Target, a CHCH domain-containing protein from Caryophyllales (possibly a single domain of it): MAASAVDAVGEPIPTSAVLMASSKHIGLRCHGENVEFLKCKKKDSNPEKCLDKGNQVTRCVFGLLRDLHQRCTKEMDSYVGCMYYHTNEFDLCRKEQQEFEKACPLE

Starting binder, a nanobody: QVQLVESGGGLVQAGGSLRLSCAASGFPVSRLNMYWYRQAPGKEREWVAAILTIGGSTEYADSVKGRFTISRDNAKNTVYLQMNSLKPEDTAVYYCYVLIRRDYWGQGTQVTVSA

Backbone model:
């Protein structure tokens, strides 16, 4: 959703290609934060009520993405570049995905 | 269709400054990590600076920290390398780089720093 390209305080968010390439790592490393945020959203549709939980997810995700880029620079760039080129079609980037996961294992 | 064209190199005395430009086409510079590399005569090509899509963060090789600044202008689709306090060891051909599905390098721009 383009209207949320930056958060409420103007912090930039990662591009969709970065988020999709890292989605498995995000799902594993930031699982708890994601679950707490989703539970909060189910309970209360007002996004202001869940701002703290959303900030926790954002903090986890940014920390993880910086760590991945630092440890797996070329492999992450290759996978993200492939995903950008193919508009996030995972099937077309399986080789790049495998090299990325080999360089930065999911655990 | 992806092209990178560097400019702004030249001869400068030690302590001087130059600003390099990398004009990109075929992709928006805001969407992918962009890098500067350099290659001195007889040496391997080495990384100099990066501007990332992760919050717009920048990274630098230790040898240039505090002297060089990478930036981008999305409206001009251009990445810059501001080089201050230049030293003779900064003499090299400077290359702009992006990885999309393959490596894309510019043709390079020569920077020569005289003592």
């Amino acid at each position: 959703m383009a209207a949320s390209a930056v958060d409420a305080v103007g912090e930039p968010i990662p591009t969709s290609a970065v988020l999709m390439a890292s989605s498995k790592h995000i799902g594993l490393r930031c699982h708890g934060e994601n679950v707490e945020f989703l539970k909060c959203k189910k309970k209360d549709s007002n996004p202001e009520k869940c701002l703290d939980k959303g900030n926790q997810v954002t903090r986890c995700v940014f920390g993880l993405l910086r760590d991945l880029h630092q440890r797996c620079t070329k492999e992450m760039d290759s996978y993200v570049g492939c995903m950008y080129y193919h508009t996030n079609e995972f099937d077309l980037c399986r080789k790049e995905q495998q090299e990325f996961e080999k360089a930065c294992p999911l655990e | 269709q992806v092209q990178l064209v560097e400019s702004g190199g030249g001869l400068v005395q030690a302590g001087g400054s130059l600003r390099l430009s990398c004009a990109a086409s075929g992709f928006p510079v805001s969407r992918l990590n962009m890098y500067w590399y350099r290659q001195a005569p007889g040496k391997e090509r080495e990384w100099v600076a990066a501007i990332l899509t992760i919050g717009g963060s920048t990274e630098y090789a230790d040898s240039v920290k505090g002297r060089f600044t990478i930036s981008r202008d999305n409206a001009k689709n251009t990445v810059y390398l501001q080089m201050n306090s230049l030293k003779p060891e900064d003499t090299a051909v400077y290359y702009c780089y992006v990885l999309i599905r393959r490596d894309y390098w510019g043709q390079g721009t020569q920077v020569t720093v005289s003592a």

The site is mostly helical, including the target stretch from F62 to H86, with loop residues such as E11 and T15 alongside. At the start, the binder's CDR1 loop meets target T15, H69, D77 and Y84. CDR2 meets target T15, L65, R66 and H69, and CDR3 meets target D77, S78, Y85 and H86. Residues are numbered sequentially along each chain, not by an antibody scheme.

All structures and effects on binding here are a prediction model's presumably reasonable guesses, not measurements. Each trial makes substitutions in the baseline, the best design up to that point.

## Trial 1

Problem. What do G56V in CDR2 and R101K in CDR3 do to the starting binder?

Solution. Computed binding goes up, and this becomes the baseline. G56 has no steady contact, whereas V56 rests against target P12. K101 keeps the arginine's packing on target Y85 and H86 and its hydrogen bond to H86, and also reaches target C82. Either added contact could account for the gain.

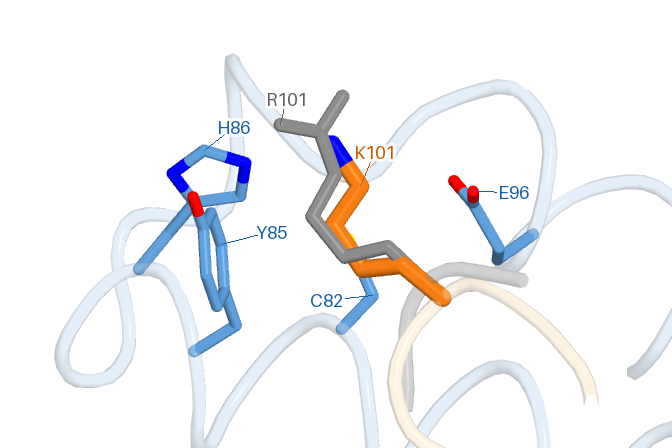
R101K near target C82, Y85 and H86, with the old side chain gray, the new one orange and target residues blue. The close-ups each come from a single predicted structure, whose polar contacts are dashed; the text goes by what most predictions agree on, which may be fewer bonds.

## Trial 2

Problem. How does the binder fare with L99E and K101P, both in CDR3?

Solution. It is expected to be a much weaker binder, with no reliable pose. L99 lies against target D77 and S78, so glutamate would bring like charges together. Proline lacks the reach of K101 toward target H86 and constrains the backbone. Either may be responsible.

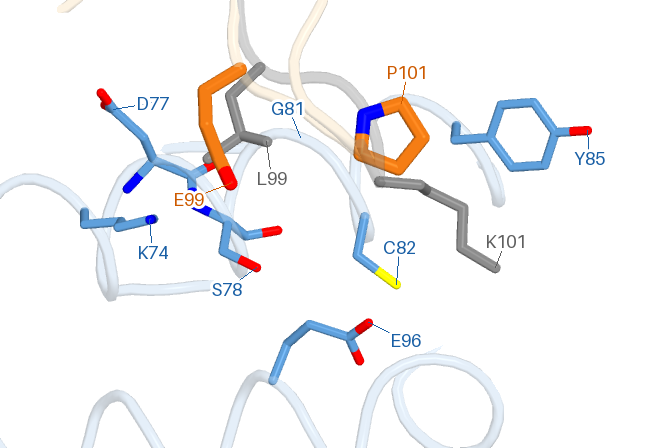
L99E and K101P overlaid on the baseline pose, near target D77, S78, C82 and Y85.

## Trial 3

Problem. What happens with Y35W, at the end of CDR1?

Solution. Computed binding drops sharply, and the model cannot place the binder with confidence. Y35 packs against target H69 and D77 and hydrogen-bonds to both. Tryptophan is still aromatic, but it is bulkier and has no hydroxyl, so it probably cannot reproduce that arrangement.

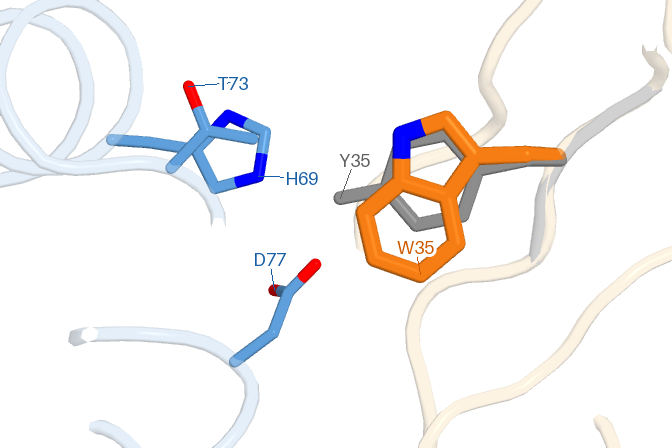
Y35W overlaid on the baseline pose, near target H69, T73 and D77.

## Trial 4

Problem. What follows from I54Y, V56D and S57E in CDR2?

Solution. The predicted effect is strongly negative, with no dependable pose. In the baseline, I54 sits against target L65 and R66, V56 meets target P12, and S57 grazes target R66. Tyrosine may crowd the isoleucine's space, and aspartate replaces a nonpolar contact with a charge, but their shares cannot be separated.

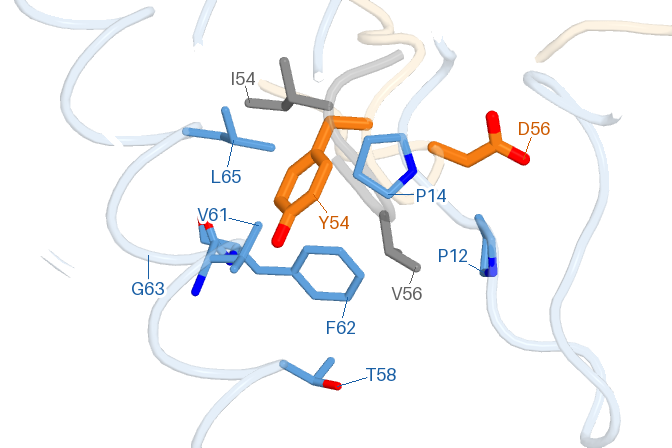
I54Y and V56D overlaid on the baseline pose, near target P12, F62 and L65.

## Trial 5

Problem. How does S30H in CDR1 work out together with S57Y and E59H in CDR2?

Solution. Computed binding falls steeply, leaving the pose uncertain. The original residues make only glancing contacts: S30 with target T15, S57 with target R66, and E59 with target R66, H69 and Q70. Those contacts explain little, though the new rings might be too bulky, and E59H removes a negative charge near the target's arginine.

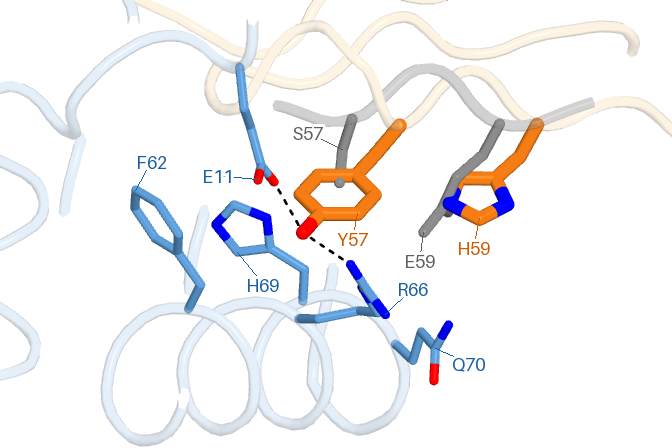
S57Y and E59H near target F62, R66, H69 and Q70.

## Trial 6

Problem. What is the effect of T53V in CDR2?

Solution. The variant is expected to be a stronger binder and takes over as the baseline. Valine resembles threonine in shape, with a methyl in place of the hydroxyl. It still packs against target T15, although the backbone hydrogen bond to that residue disappears. Binder I54 gains contact with target H69, while binder V56 leaves target P12. A less polar residue may let the loop settle more favorably.

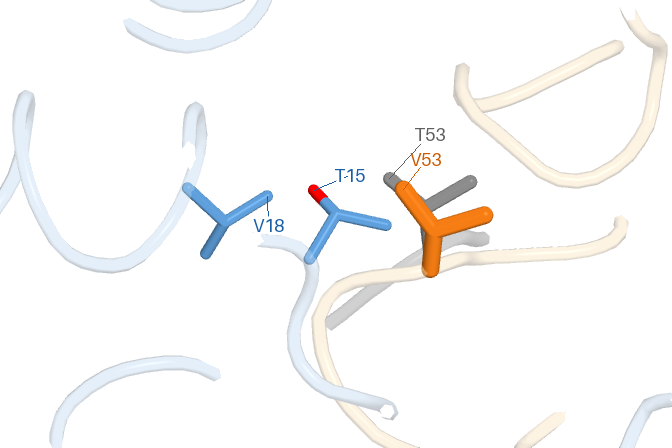
T53V near target T15 and V18.

## Trial 7

Problem. What comes of I51M in CDR2 with L99Y in CDR3?

Solution. Computed binding goes down, so the baseline stays. Neither residue at position 51 contacts the target steadily. Y99 keeps the leucine's contact with target S78 but loses target D77. Elsewhere, binder P28 comes off target Y84 and binder V56 meets target R66. The ring may fit less well than leucine, though an indirect effect of M51 is possible.

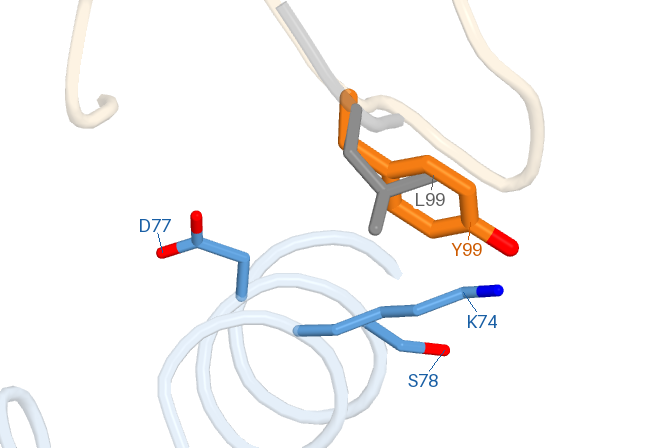
L99Y near target K74, D77 and S78.

## Trial 8

Problem. How does the binder respond to Y35F in CDR1 and L99P in CDR3?

Solution. A much weaker binder is expected, and no convincing pose emerges. Phenylalanine keeps the ring of Y35 but lacks the hydroxyl suited to bonding with target H69 and D77. Proline shortens the side chain facing target D77 and S78 and may distort CDR3. The trial does not isolate the hydroxyl's worth.

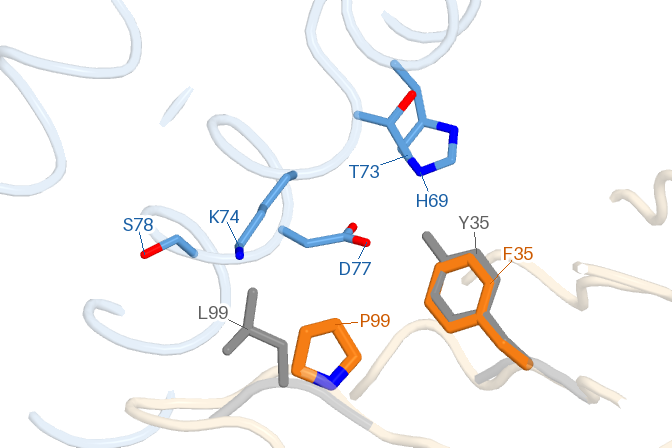
Y35F and L99P overlaid on the baseline pose, near target H69, D77 and S78.

## Trial 9

Problem. What do I54F in CDR2 and L99Q and I100M in CDR3 do together?

Solution. The predicted effect is large and negative, with the binder's placement unresolved. I54 nestles among target V18, L65 and H69, where a ring may not fit. Glutamine makes the contact with target D77 and S78 polar, and methionine replaces the branched side chain against target Y85 with a more flexible one. Any of these could contribute.

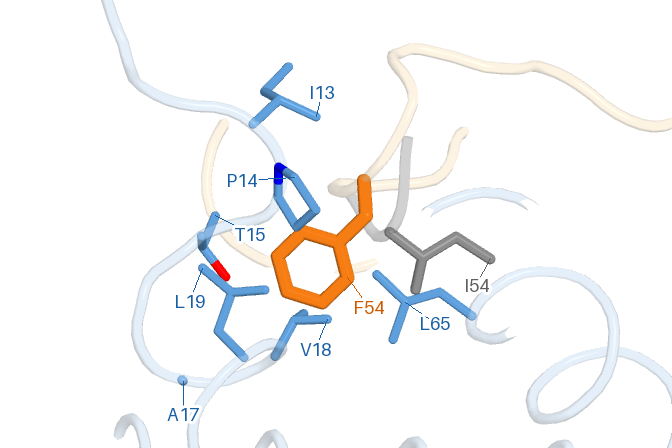
I54F overlaid on the baseline pose, near target T15, V18 and L65.

## Trial 10

Problem. What is the result of F27G and Y35L in CDR1?

Solution. Computed binding goes far down, without a trustworthy pose. Glycine removes the ring that leans on target Y84, and leucine's side chain cannot hydrogen-bond to target H69 or D77. Both plausibly cost the loop some of its hold.

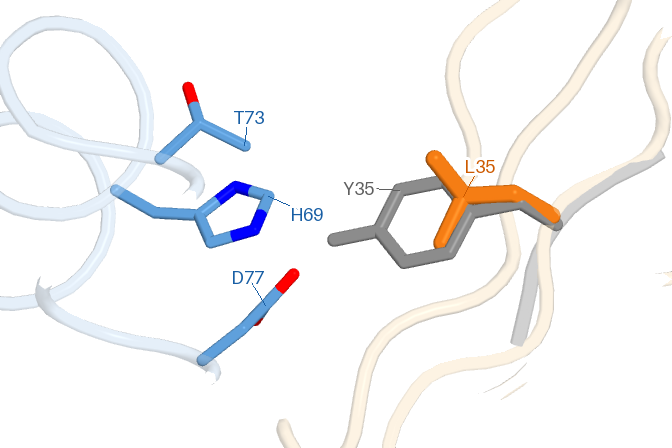
Y35L overlaid on the baseline pose, near target H69, T73 and D77.

## Trial 11

Problem. Where do N33F in CDR1 and I54V in CDR2 leave the design?

Solution. It is expected to bind far more weakly, and the model finds no settled pose. N33 hydrogen-bonds to target H69 and D77, which a phenyl ring cannot do. Valine also offers less surface to target V18, L65 and H69. The lost polar bonds seem the likelier cause, but neither substitution is tested alone.

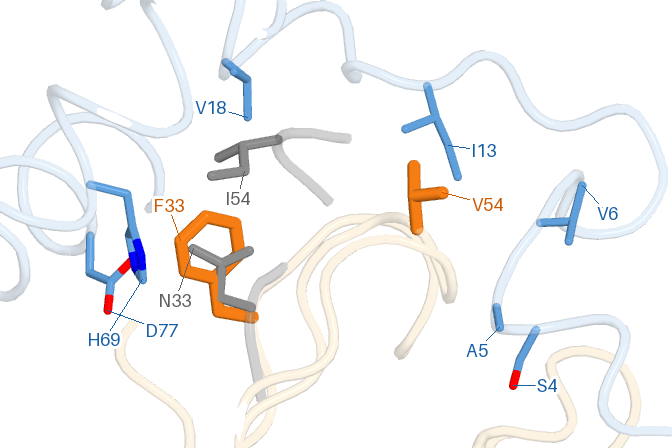
N33F and I54V overlaid on the baseline pose, near target V18, H69 and D77.

## Trial 12

Problem. What happens with P28I and R31K in CDR1, plus R102K in CDR3?

Solution. The predicted effect is positive, making this the new baseline. P28 packs against target Y84, whereas I28 forms a backbone hydrogen bond to it, perhaps through the amide NH that proline lacks. K31 stays against target Y84 but gives up the arginine's salt bridge to target E11. Position 102 has no steady contact before or after, and binder framework residue R72 gains a salt bridge to target D7. The credit belongs to the combination.

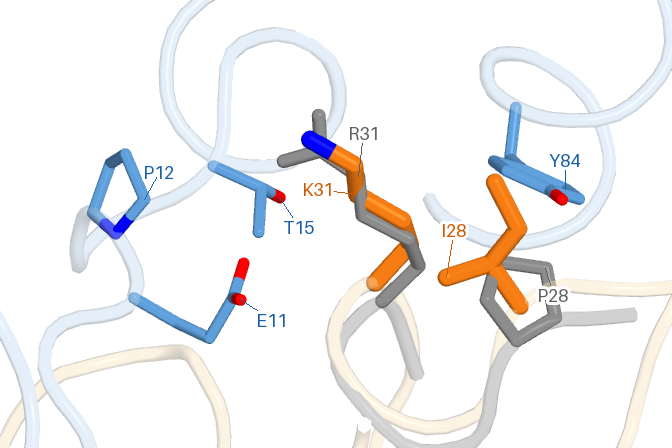
P28I and R31K near target E11, T15 and Y84.

## Trial 13

Problem. How do N33S, L52Y and K101R, one in each CDR, affect the binder?

Solution. Computed binding declines greatly, and the pose shifts. S33 bonds to target D77 but no longer to H69. Y52 packs against target H69 as leucine does, while R101 loses both target C82 and the hydrogen bond to target H86. Binder Y35 loses its bond to target H69 and its packing on D77. Binder V53 leaves target T15, and binder I54 reaches target M76. The disruption is too widespread to assign from this trial.

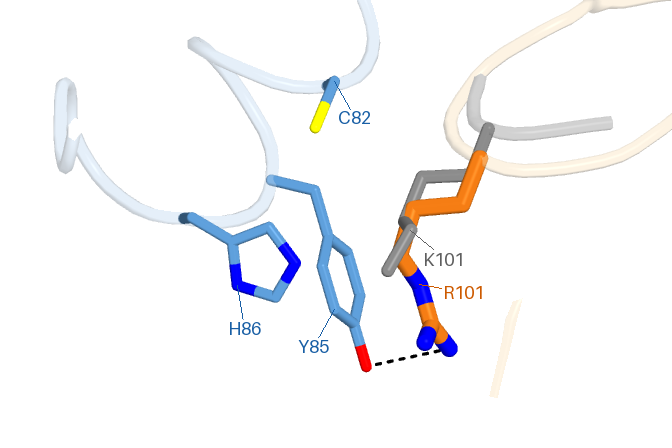
K101R near target C82, Y85 and H86.

## Trial 14

Problem. What does L52Y in CDR2 do alone?

Solution. The predicted effect is strongly negative. Y52 still meets target H69, but the binder moves, losing the hydrogen bond from its Y35 to target H69, its V53 contact with target T15 and its E59 salt bridge to target R66. New packing of binder N33 on target D77 and binder I54 on target M76 does not compensate. The larger ring probably pushes the binder out of position, which could also explain much of trial 13.

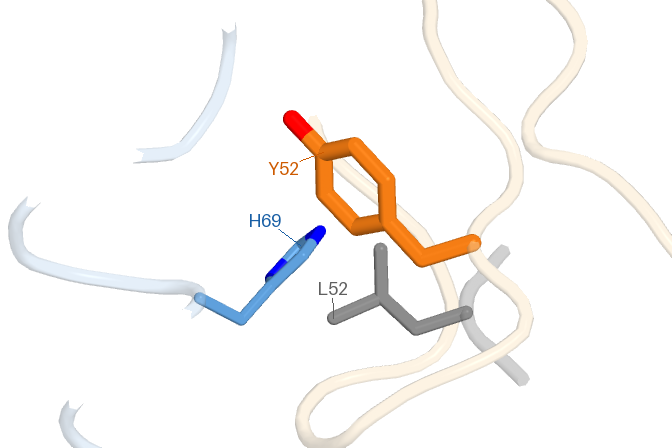
L52Y beside target H69.

## Trial 15

Problem. What follows from I28M in CDR1 and V56Y in CDR2?

Solution. The variant is expected to be a weaker binder. M28 preserves the backbone hydrogen bond to target Y84. Y56 packs against target P12, whereas V56 only brushes target I13, but the salt bridge from binder R72 to target D7 disappears. The added ring may disturb that edge of the site, although M28 cannot be ruled out.

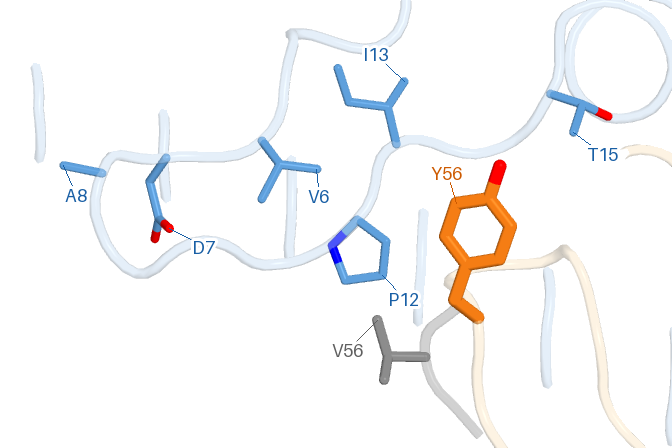
V56Y near target D7, P12 and I13.

## Trial 16

Problem. What is the effect of S57P in CDR2?

Solution. Computed binding is essentially unchanged, and the baseline keeps its serine. S57 only skims target R66, and P57 has no steady contact. Little seems to depend on that touch, and the loop apparently accommodates proline.

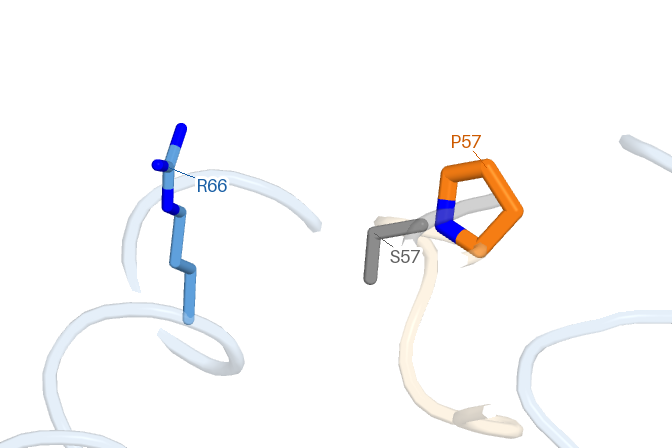
S57P near target R66.

## Trial 17

Problem. How does Y35W in CDR1 fare alongside V56N in CDR2?

Solution. Computed binding plunges, and the pose becomes unreliable. V56 has only its faint contact with target I13 to lose, while Y35 bonds to target H69 and D77. Since Y35W alone causes a large predicted loss in trial 3, it is probably sufficient here.

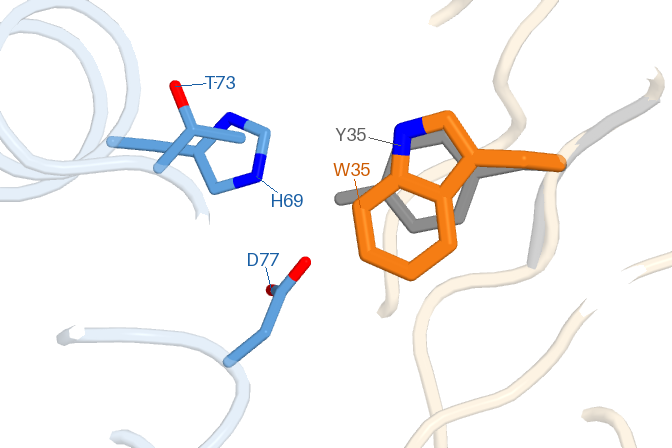
Y35W overlaid on the baseline pose, near target H69, T73 and D77.

## Trial 18

Problem. What comes of N33Q in CDR1 with K101W in CDR3?

Solution. A far weaker binder is expected, with no well-defined pose. Glutamine keeps the amide of N33, but its extra length may misalign the bonds to target H69 and D77. Tryptophan puts a rigid, bulky ring where flexible lysine lies along target C82, Y85 and H86. Either could be the cause.

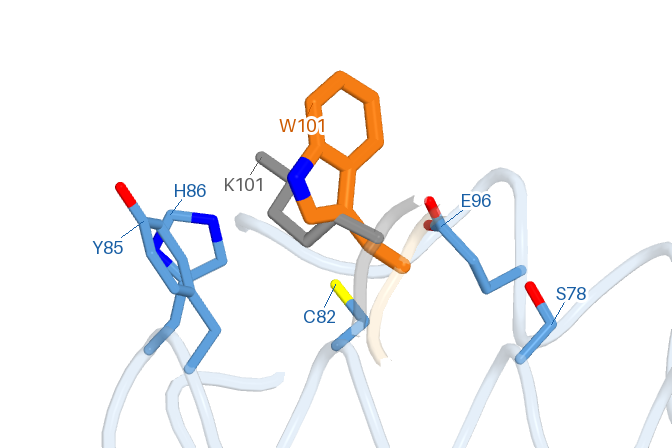
K101W overlaid on the baseline pose, near target C82, Y85 and H86.

## What the target wants

The best design comes from trial 12 and carries P28I, R31K, T53V, G56V, R101K and R102K. It is expected to be a much stronger binder than the start, with moderate confidence in the predicted interface.

Final sequence: QVQLVESGGGLVQAGGSLRLSCAASGFIVSKLNMYWYRQAPGKEREWVAAILVIGVSTEYADSVKGRFTISRDNAKNTVYLQMNSLKPEDTAVYYCYVLIKKDYWGQGTQVTVSA

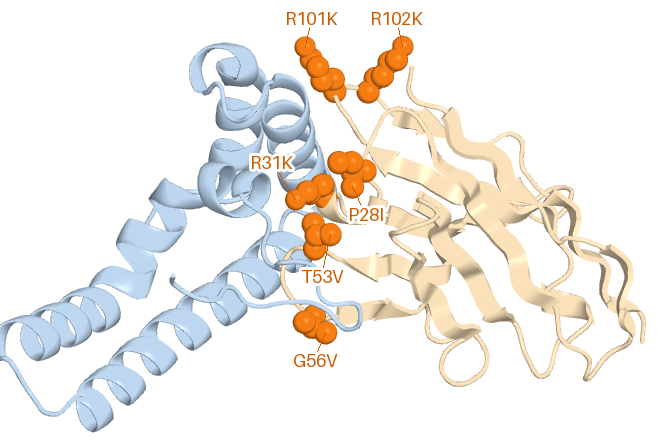
The final complex, with the target pale blue, the binder pale orange and side chains that differ from the start as orange spheres.

The predictions favor a precise polar center, with binder N33 and Y35 each hydrogen-bonded to target H69 and D77. Every variant that changes either fares much worse, although only Y35W is tested alone.

Around that center, they favor aliphatic binder residues: L52 against target H69, V53 against T15, I54 among V18, L65 and H69, L99 against D77 and S78, and I100 against Y85. Binder K101 supplies a long, flexible chain along target C82, Y85 and H86. Target Y84 is covered by binder F27, K31 and L32, with a backbone bond from I28.

At the rim, the best model has salt bridges from binder E59, R72 and D103 to target R66, D7 and K74, respectively, and hydrogen bonds from binder S30 and N74 to target E11. Their individual worth is untested.

The predictions argue most directly against tryptophan at binder position 35 and tyrosine at 52. With less certainty, because these come in combinations, they also disfavor rings at 54, replacing L99, and proline or tryptophan at 101.